# A helical minibinder against a Bacillaceae serine/threonine protein kinase

The target, a serine/threonine protein kinase from Bacillaceae, or possibly one domain of it: MNHSVPTWYLEDFCVQYLNNIPYKLKSPFDFSFMEQYGEVFKIYDDQDSGNICFGVKNGDKKYFIKFAGAPTEQYSGKPEDAIARLKSAVPIYQDLAHPNLIRFIKAKEVEKGFAAIFEWTDAECMGRMYPMSREKFLQMPDRTRIEVFNDILAFHIHVIKQGYVAIDFYDGSILYDFGTKKTLICDIDFYAKMPYVNTMGRMWGSSRFMSPEEFTLGADIDEITNVYLIGAVAFALFGGETDRSAEKWRLGDELYKVALKAVDDNRNKRQQSLSEFEREWNKACLNKL

The starting binder, 81 residues long: LTAEEFRKIIRATLKQLLDVHVQIEITEKDLSDEENSPEPNSDDKKARIAAHKARLVALRAEAIRLPILARKYQDMYKAAQ

Backbone model:
Amino acid sequence: MNHSVPTWYLEDFCVQYLNNIPYKLKSPFDFSFMEQYGEVFKIYDDQDSGNICFGVKNGDKKYFIKFAGAPTEQYSGKPEDAIARLKSAVPIYQDLAHPNLIRFIKAKEVEKGFAAIFEWTDAECMGRMYPMSREKFLQMPDRTRIEVFNDILAFHIHVIKQGYVAIDFYDGSILYDFGTKKTLICDIDFYAKMPYVNTMGRMWGSSRFMSPEEFTLGADIDEITNVYLIGAVAFALFGGETDRSAEKWRLGDELYKVALKAVDDNRNKRQQSLSEFEREWNKACLNKL
Amino acid sequence: LTAEEFRKIIRATLKQLLDVHVQIEITEKDLSDEENSPEPNSDDKKARIAAHKARLVALRAEAIRLPILARKYQDMYKAAQ
């Protein structure tokens, strides 16, 4: 069923089919090359990055394909810029390979775009755009959610060790497989080598997870910035998100104090490394026993 | 109907089609989760499974109907040119 599905094009709004799955674009785009990867079973057409993503099955194997170059509805930039960003992300996935990162397989240039190919995971996304999966996760026992947090922390310690800093990480970057109890991180495309200076003013990312320096032109973006990020993740998993009040916190006072310190607007008052955060966090977890 | 009015109707129909396919995916997952749950097959669980199946039947019928409807409006628009 890979043939001749209708295309509707109505002034900057387009609906096409691929393997009987409808999806939206700004204008028509030829994805016939996707047949070489197998049968498309899932399409993610609602990103504002300039990427469109596919789940593809070939025999017993499944792949996740991130593609730049198509005119996606939510993207206002040039396709060439999306292609350049995805190309520049490939070394990041290669350099930061880790058991808790989605597994990069290969990249491929095609005539009108660029594809990055990953191993498929059935892990569910914790982003707000997936409210049922998110709610299911947030209702899990505290121990399970602490294990997920610890995996996120361990990955970001690895990121710093490799000379990178996390940029644009948020709860939509967290995948959880309820069957295997495995944590995976995705969408690390904007992670950058240190030293890094904020040249944008307001950097890429969800404001819910961004430090003050990520809004400040000329500021250093470094490990202490990622301490803030980890604190914001703790409040997303265990507290009131941007409401930092103890009333919303679910894990007790000692862990609250560790997380609250991490999200201090004054970077000198935060833990000065992720390892310092990890030591304080682990100590507080043991005292709670 | 004007060309703009036809395009507006077709766009709305296509947005509904996209939403129906999202709801199919969600409902298929919910059904699979219930069927694979270790929870005993109580009368309540059986009722939830039956509700998901009924919802899928309705959604799949809409997924067939909406492209046909969009084609019908497109043909009417062409005939009015």

The site lies mostly on the target's strands, where W8, L10, F13, V15 and P22 form a hydrophobic surface. Around it sit charged target residues, including E11, K24, K42, E73 and E124. Binder helix 1 runs along this surface from R7 to K29, with L14 and L18 in the middle, while helix 2 brings P67 and A70 against the target's W8.

All structures and changes in binding here are computed, with none measured. Each variant is made from the best design so far, the template, and compared with it.

## Helix 1 and the target's W8

For I10T with K15R, the predicted change in binding is an increase. Both sit on helix 1, where the smaller threonine still meets the target's L10. The new arginine stays against target F13 and forms a salt bridge with target E73, as binder R11 now does too. Those bridges may outweigh the like charge of the target's nearby K24, though neither mutation is tested alone. Both are carried forward.

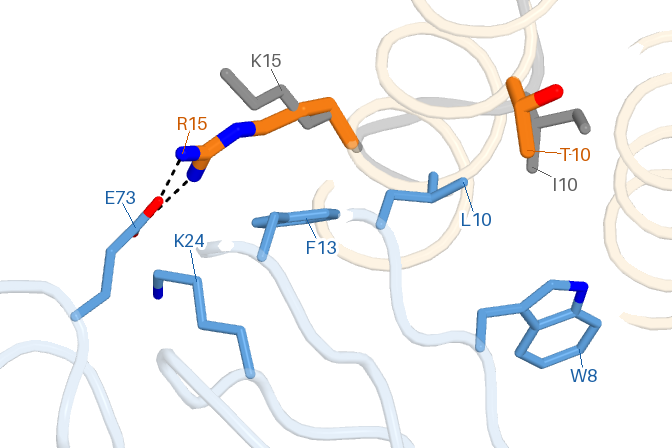
K15R and I10T near target W8, L10, F13, K24 and E73, with old side chains gray, new ones orange and target residues blue. Here and below, any dashes link polar atoms that lie close in one sampled model; the description keeps to bonds found in a majority of the models.

The predicted grip of the R11I and P67G variant loosens sharply, and the binder cannot be placed reliably. Isoleucine cannot replace R11's bridge to target E73, while glycine removes the ring that lay against target W8. Either loss could be responsible.

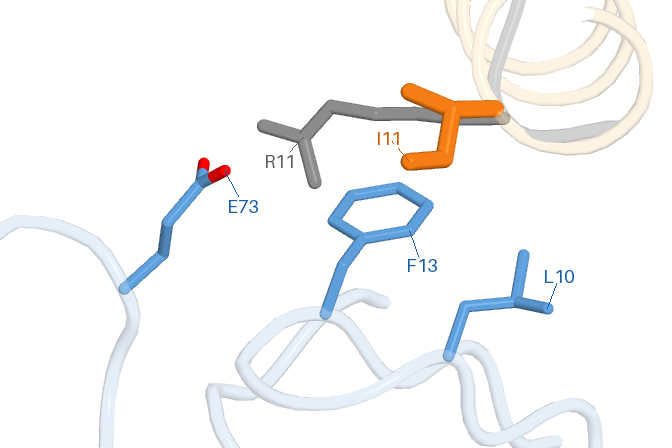
R11I laid onto the template's pose, with target L10, F13 and E73.

With R15A and Q74R, the modelled interface binds far worse. Alanine gives up the target's F13 and E73. On helix 2, R74 still touches target W8, but the binder shifts and its P67 leaves that ring. The shift could come from either helix.

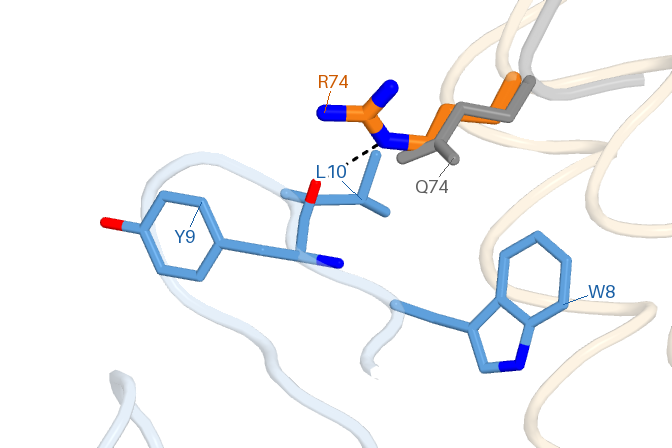
Q74R beside target W8, Y9 and L10.

The complex bearing L17F and A70S is predicted to be much looser, with no dependable pose. In the template, binder L17 only grazes target Y17, and A70 rests against target W8. A phenyl ring may be too bulky at the first position, or a hydroxyl unwelcome beside the indole at the second.

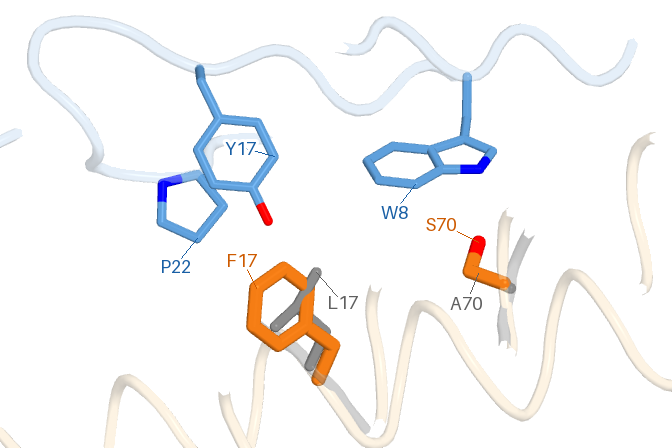
L17F and A70S laid onto the template's pose, with target W8, Y17 and P22.

R7N with H21F makes a far worse predicted binder, whose position on the target is uncertain. The short, neutral asparagine cannot keep R7's salt bridge to target E11, and phenylalanine replaces the histidine lying on target P22. This pair alone does not separate their effects.

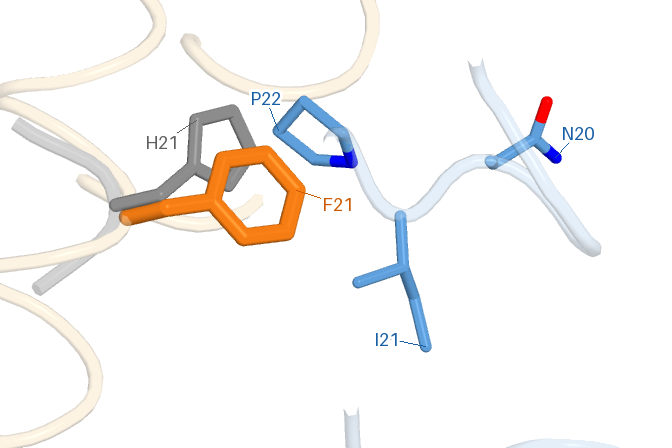
H21F beside target N20, I21 and P22.

In the computed complex, the R11I and P67I variant binds far less favorably and finds no convincing placement. Binder position 67 now offers target W8 a substantial hydrophobic side chain, yet the outcome resembles that with glycine. I suspect the shared loss of R11, with its reach across target F13 to E73, although both replacements of the proline could also be harmful.

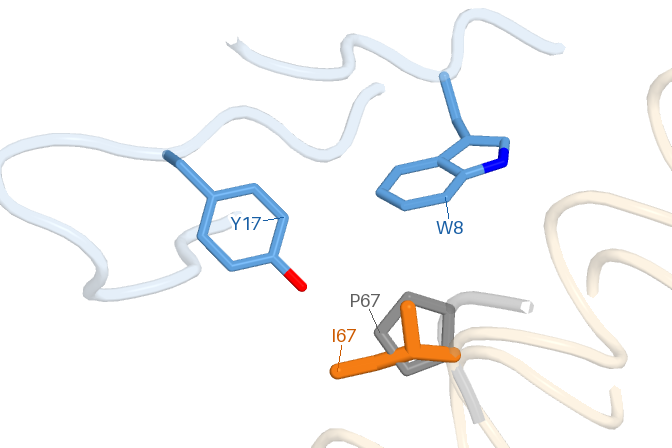
P67I laid onto the template's pose, with target W8 and Y17.

## The central surface and its charged rim

For L18Y with A70H, predicted binding falls steeply, leaving no trustworthy pose. Binder L18 normally nestles among the target's V15, P22, Y23 and K24, while A70 sits close to target W8. Both replacements are larger and more polar, so crowding is a reasonable guess.

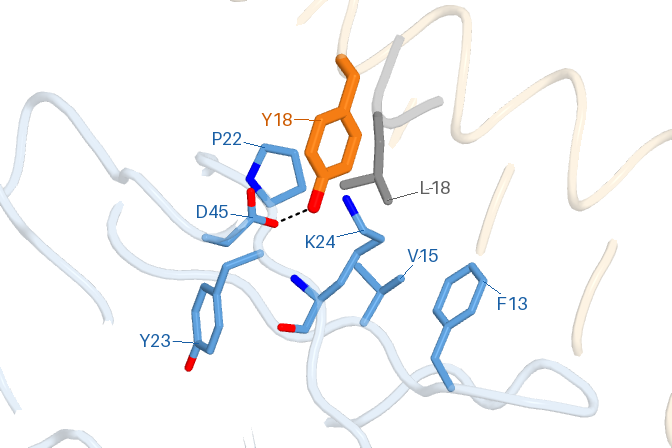
L18Y among target F13, V15, P22, Y23, K24 and D45.

The modelled grip of the R11E and A70L variant slackens greatly, and its placement is unresolved. Reversing the charge at binder position 11 would set one carboxylate near another, the target's E73. Leucine keeps position 70 hydrophobic but may need more room than target W8 allows.

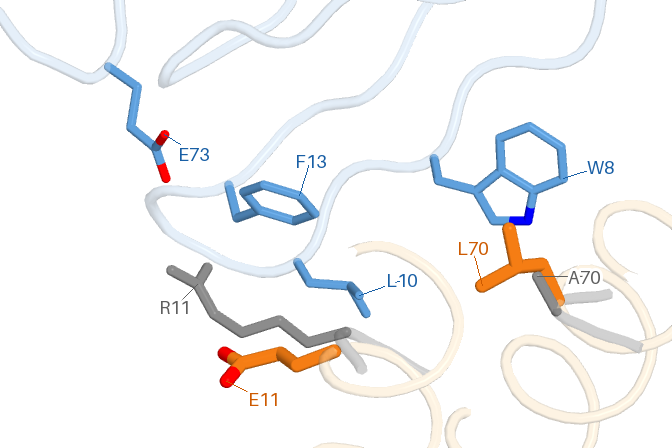
R11E and A70L laid onto the template's pose, with target W8, L10, F13 and E73.

With L18W and E25F, the interface is expected to bind far worse. There is no reliable structure to inspect, but tryptophan could overfill the leucine's niche. Farther along helix 1, phenylalanine cannot maintain E25's salt bridge with target K42.

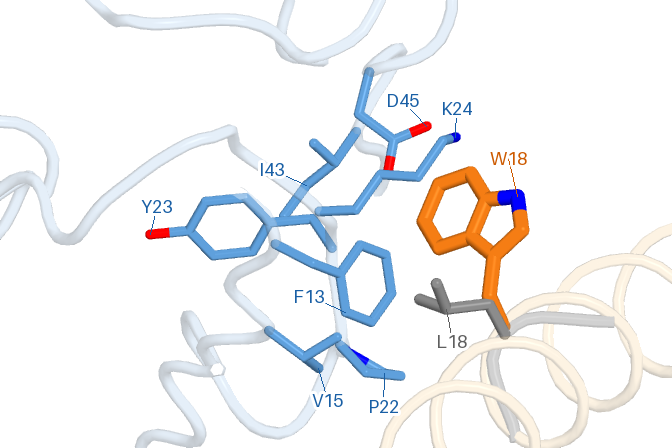
L18W laid onto the template's pose, with target F13, V15, P22, Y23, K24, I43 and D45.

The complex bearing R15E and R71Q is predicted to be tighter. Binder E15 only brushes target F13 and gives up the bridge to E73, but it also removes a positive charge from beside target K24. On helix 2, Q71 hydrogen-bonds to target W8, where arginine merely skimmed P6 and W8. Binder L17 now reaches target P22, and binder R7 trades its bridge to target E11 for contact with L10.

The gain may reflect reduced repulsion, the new hydrogen bond or both, and a salt bridge from position 15 appears dispensable. Both mutations join the template.

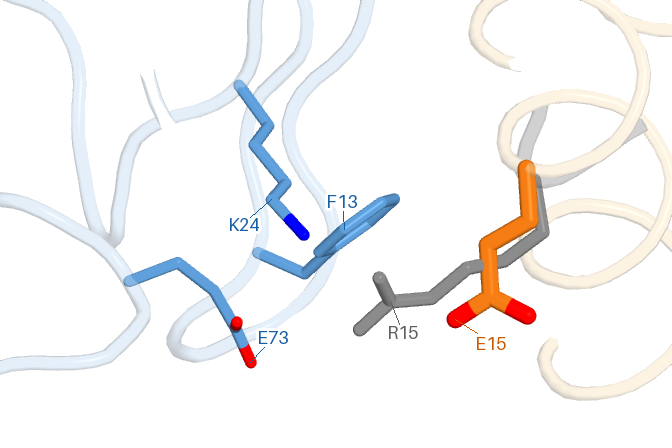
R15E beside target F13, K24 and E73.

## Around the target's L10 and P22

R7Y with A70L gives a much poorer predicted binder. Locally little looks amiss: tyrosine keeps the contact with target L10 and adds a hydrogen bond to D12, while leucine still meets target W8. Elsewhere, however, binder L17 leaves target P22 and binder K29 loses its bridge to target E124. Extra bulk at position 70 may disturb how the helices sit, which would fit the earlier variants there.

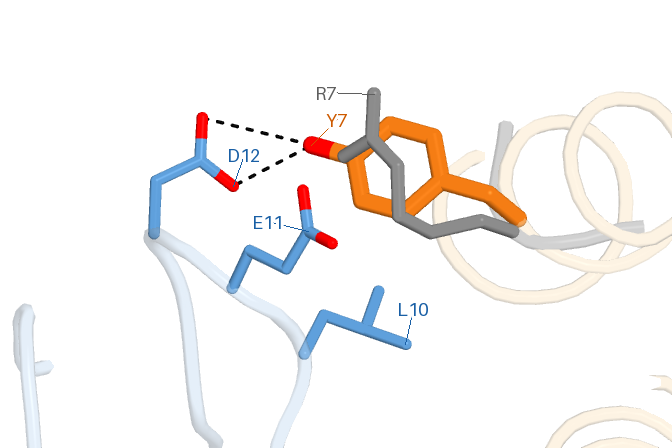
R7Y beside target L10, E11 and D12.

As modelled, the R11P and A70S variant binds far less favorably, with no well-defined pose. Proline cannot reproduce the arginine's reach to target F13 and E73, and it removes a backbone hydrogen-bond donor within helix 1. The serine beside target W8 may add a cost of its own.

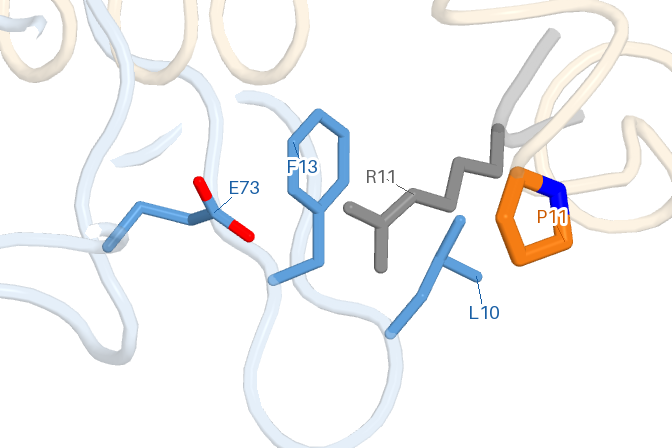
R11P laid onto the template's pose, with target L10, F13 and E73.

For T10M with K29R, predicted binding decreases. Methionine reaches the target's W8 as well as L10, but arginine loses the lysine's salt bridge to target E124 and only grazes M132. The added hydrophobic contact may not repay the lost charge pair.

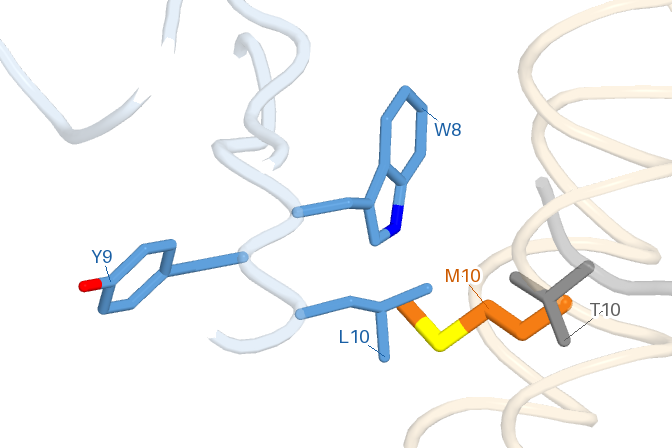
T10M beside target W8, Y9 and L10.

The computed grip of the A63F and Q74F variant tightens. Binder A63 had no consistent partner, whereas F63 reaches target P22. F74 keeps the glutamine's contact with target W8 and extends to L10. Helix 1 also gains contacts, H21 with target I21 and E25 with target K42. The two rings on helix 2 plausibly cover exposed hydrophobic surface, though their contributions cannot be separated. Both are carried forward.

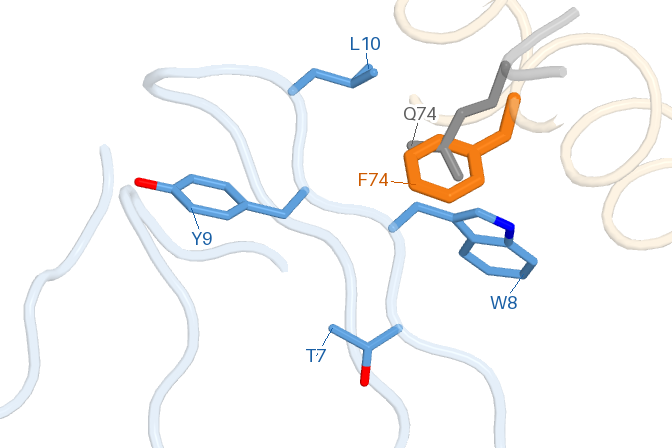
Q74F beside target T7, W8, Y9 and L10.

With H21F and D30Q, the interface is predicted to bind about as well as before, so the template stays. Phenylalanine covers target I21 and P22 as histidine does, and glutamine makes fuller contact with target M132 than aspartate did. Either ring seems acceptable at binder position 21. That casts suspicion on R7N in the earlier pairing, although the template has since changed.

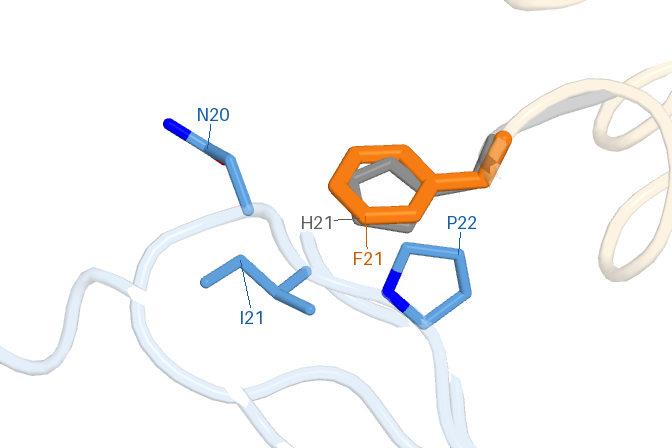
H21F with target N20, I21 and P22.

## The middle of helix 1

The complex bearing R11G and L14I is expected to be far looser. Glycine abandons the target's F13 and E73 and scarcely reaches L10, while isoleucine retains the leucine's partners, target W8, F13 and V15. Binder R7, L17 and L18 lose target L10, P22 and Y23 respectively, and binder D33 approaches the like-charged target E124. Losing R11 is again a plausible cause, but a β-branched residue at position 14 could also alter the fit.

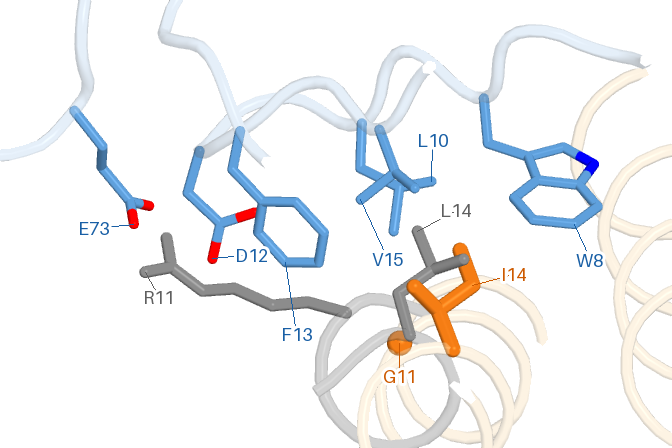
L14I and R11G among target W8, L10, D12, F13, V15 and E73.

L18W with Q71Y yields a far weaker predicted binder. Tryptophan keeps target K24 and hydrogen-bonds to D45, but leaves V15, P22 and Y23, and binder L17 also loses target P22. Tyrosine lies against target V5 and W8 at the expense of the glutamine's hydrogen bond. The new contacts seem a poor exchange, in keeping with the other variants that put a large ring at position 18.

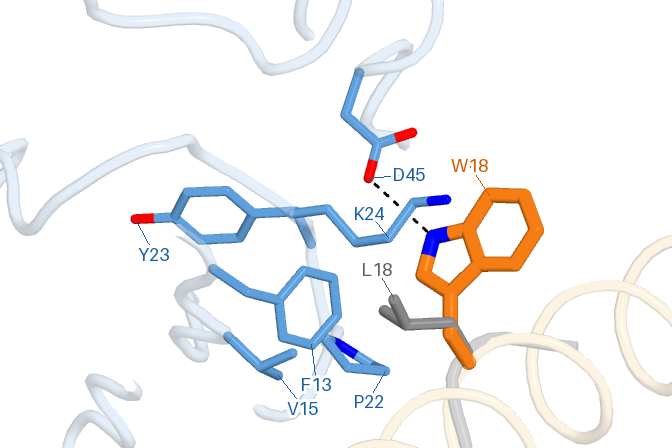
L18W among target F13, V15, P22, Y23, K24 and D45.

## The interface as a whole

The best design is the A63F and Q74F variant, which also carries I10T, K15E and R71Q relative to the start. It is predicted to bind far better than the starting binder, with a confidently modelled interface.

Its sequence: LTAEEFRKITRATLEQLLDVHVQIEITEKDLSDEENSPEPNSDDKKARIAAHKARLVALRAEFIRLPILAQKYFDMYKAAQ

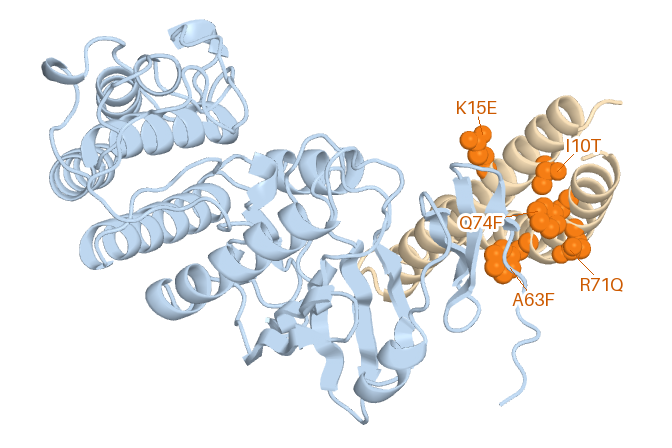
The whole final complex, with the target pale blue, the binder pale orange and side chains that differ from the start as orange spheres.

The predictions favor a binder that covers the target's hydrophobic strands with both helices. On helix 1, leucines at 14, 17 and 18 span target W8, F13, V15 and P22, with histidine or phenylalanine at 21. On helix 2, P67, a small A70 and a hydrogen-bonding Q71 surround target W8, while phenylalanines at 63 and 74 extend the cover to target P22 and L10.

At the rim, they favor binder R11, E25 and K29 opposite target E73, K42 and E124. Binder R7 and T10 lie against target L10, and binder position 15 needs no positive charge.

They argue against replacing binder R11, putting a large aromatic at 18, enlarging A70 or giving up the salt bridges from 25 and 29. Because the mutations come in pairs, each of these preferences is an inference, best supported at positions 11, 18 and 70, where different substitutions repeatedly accompany large losses in predicted binding.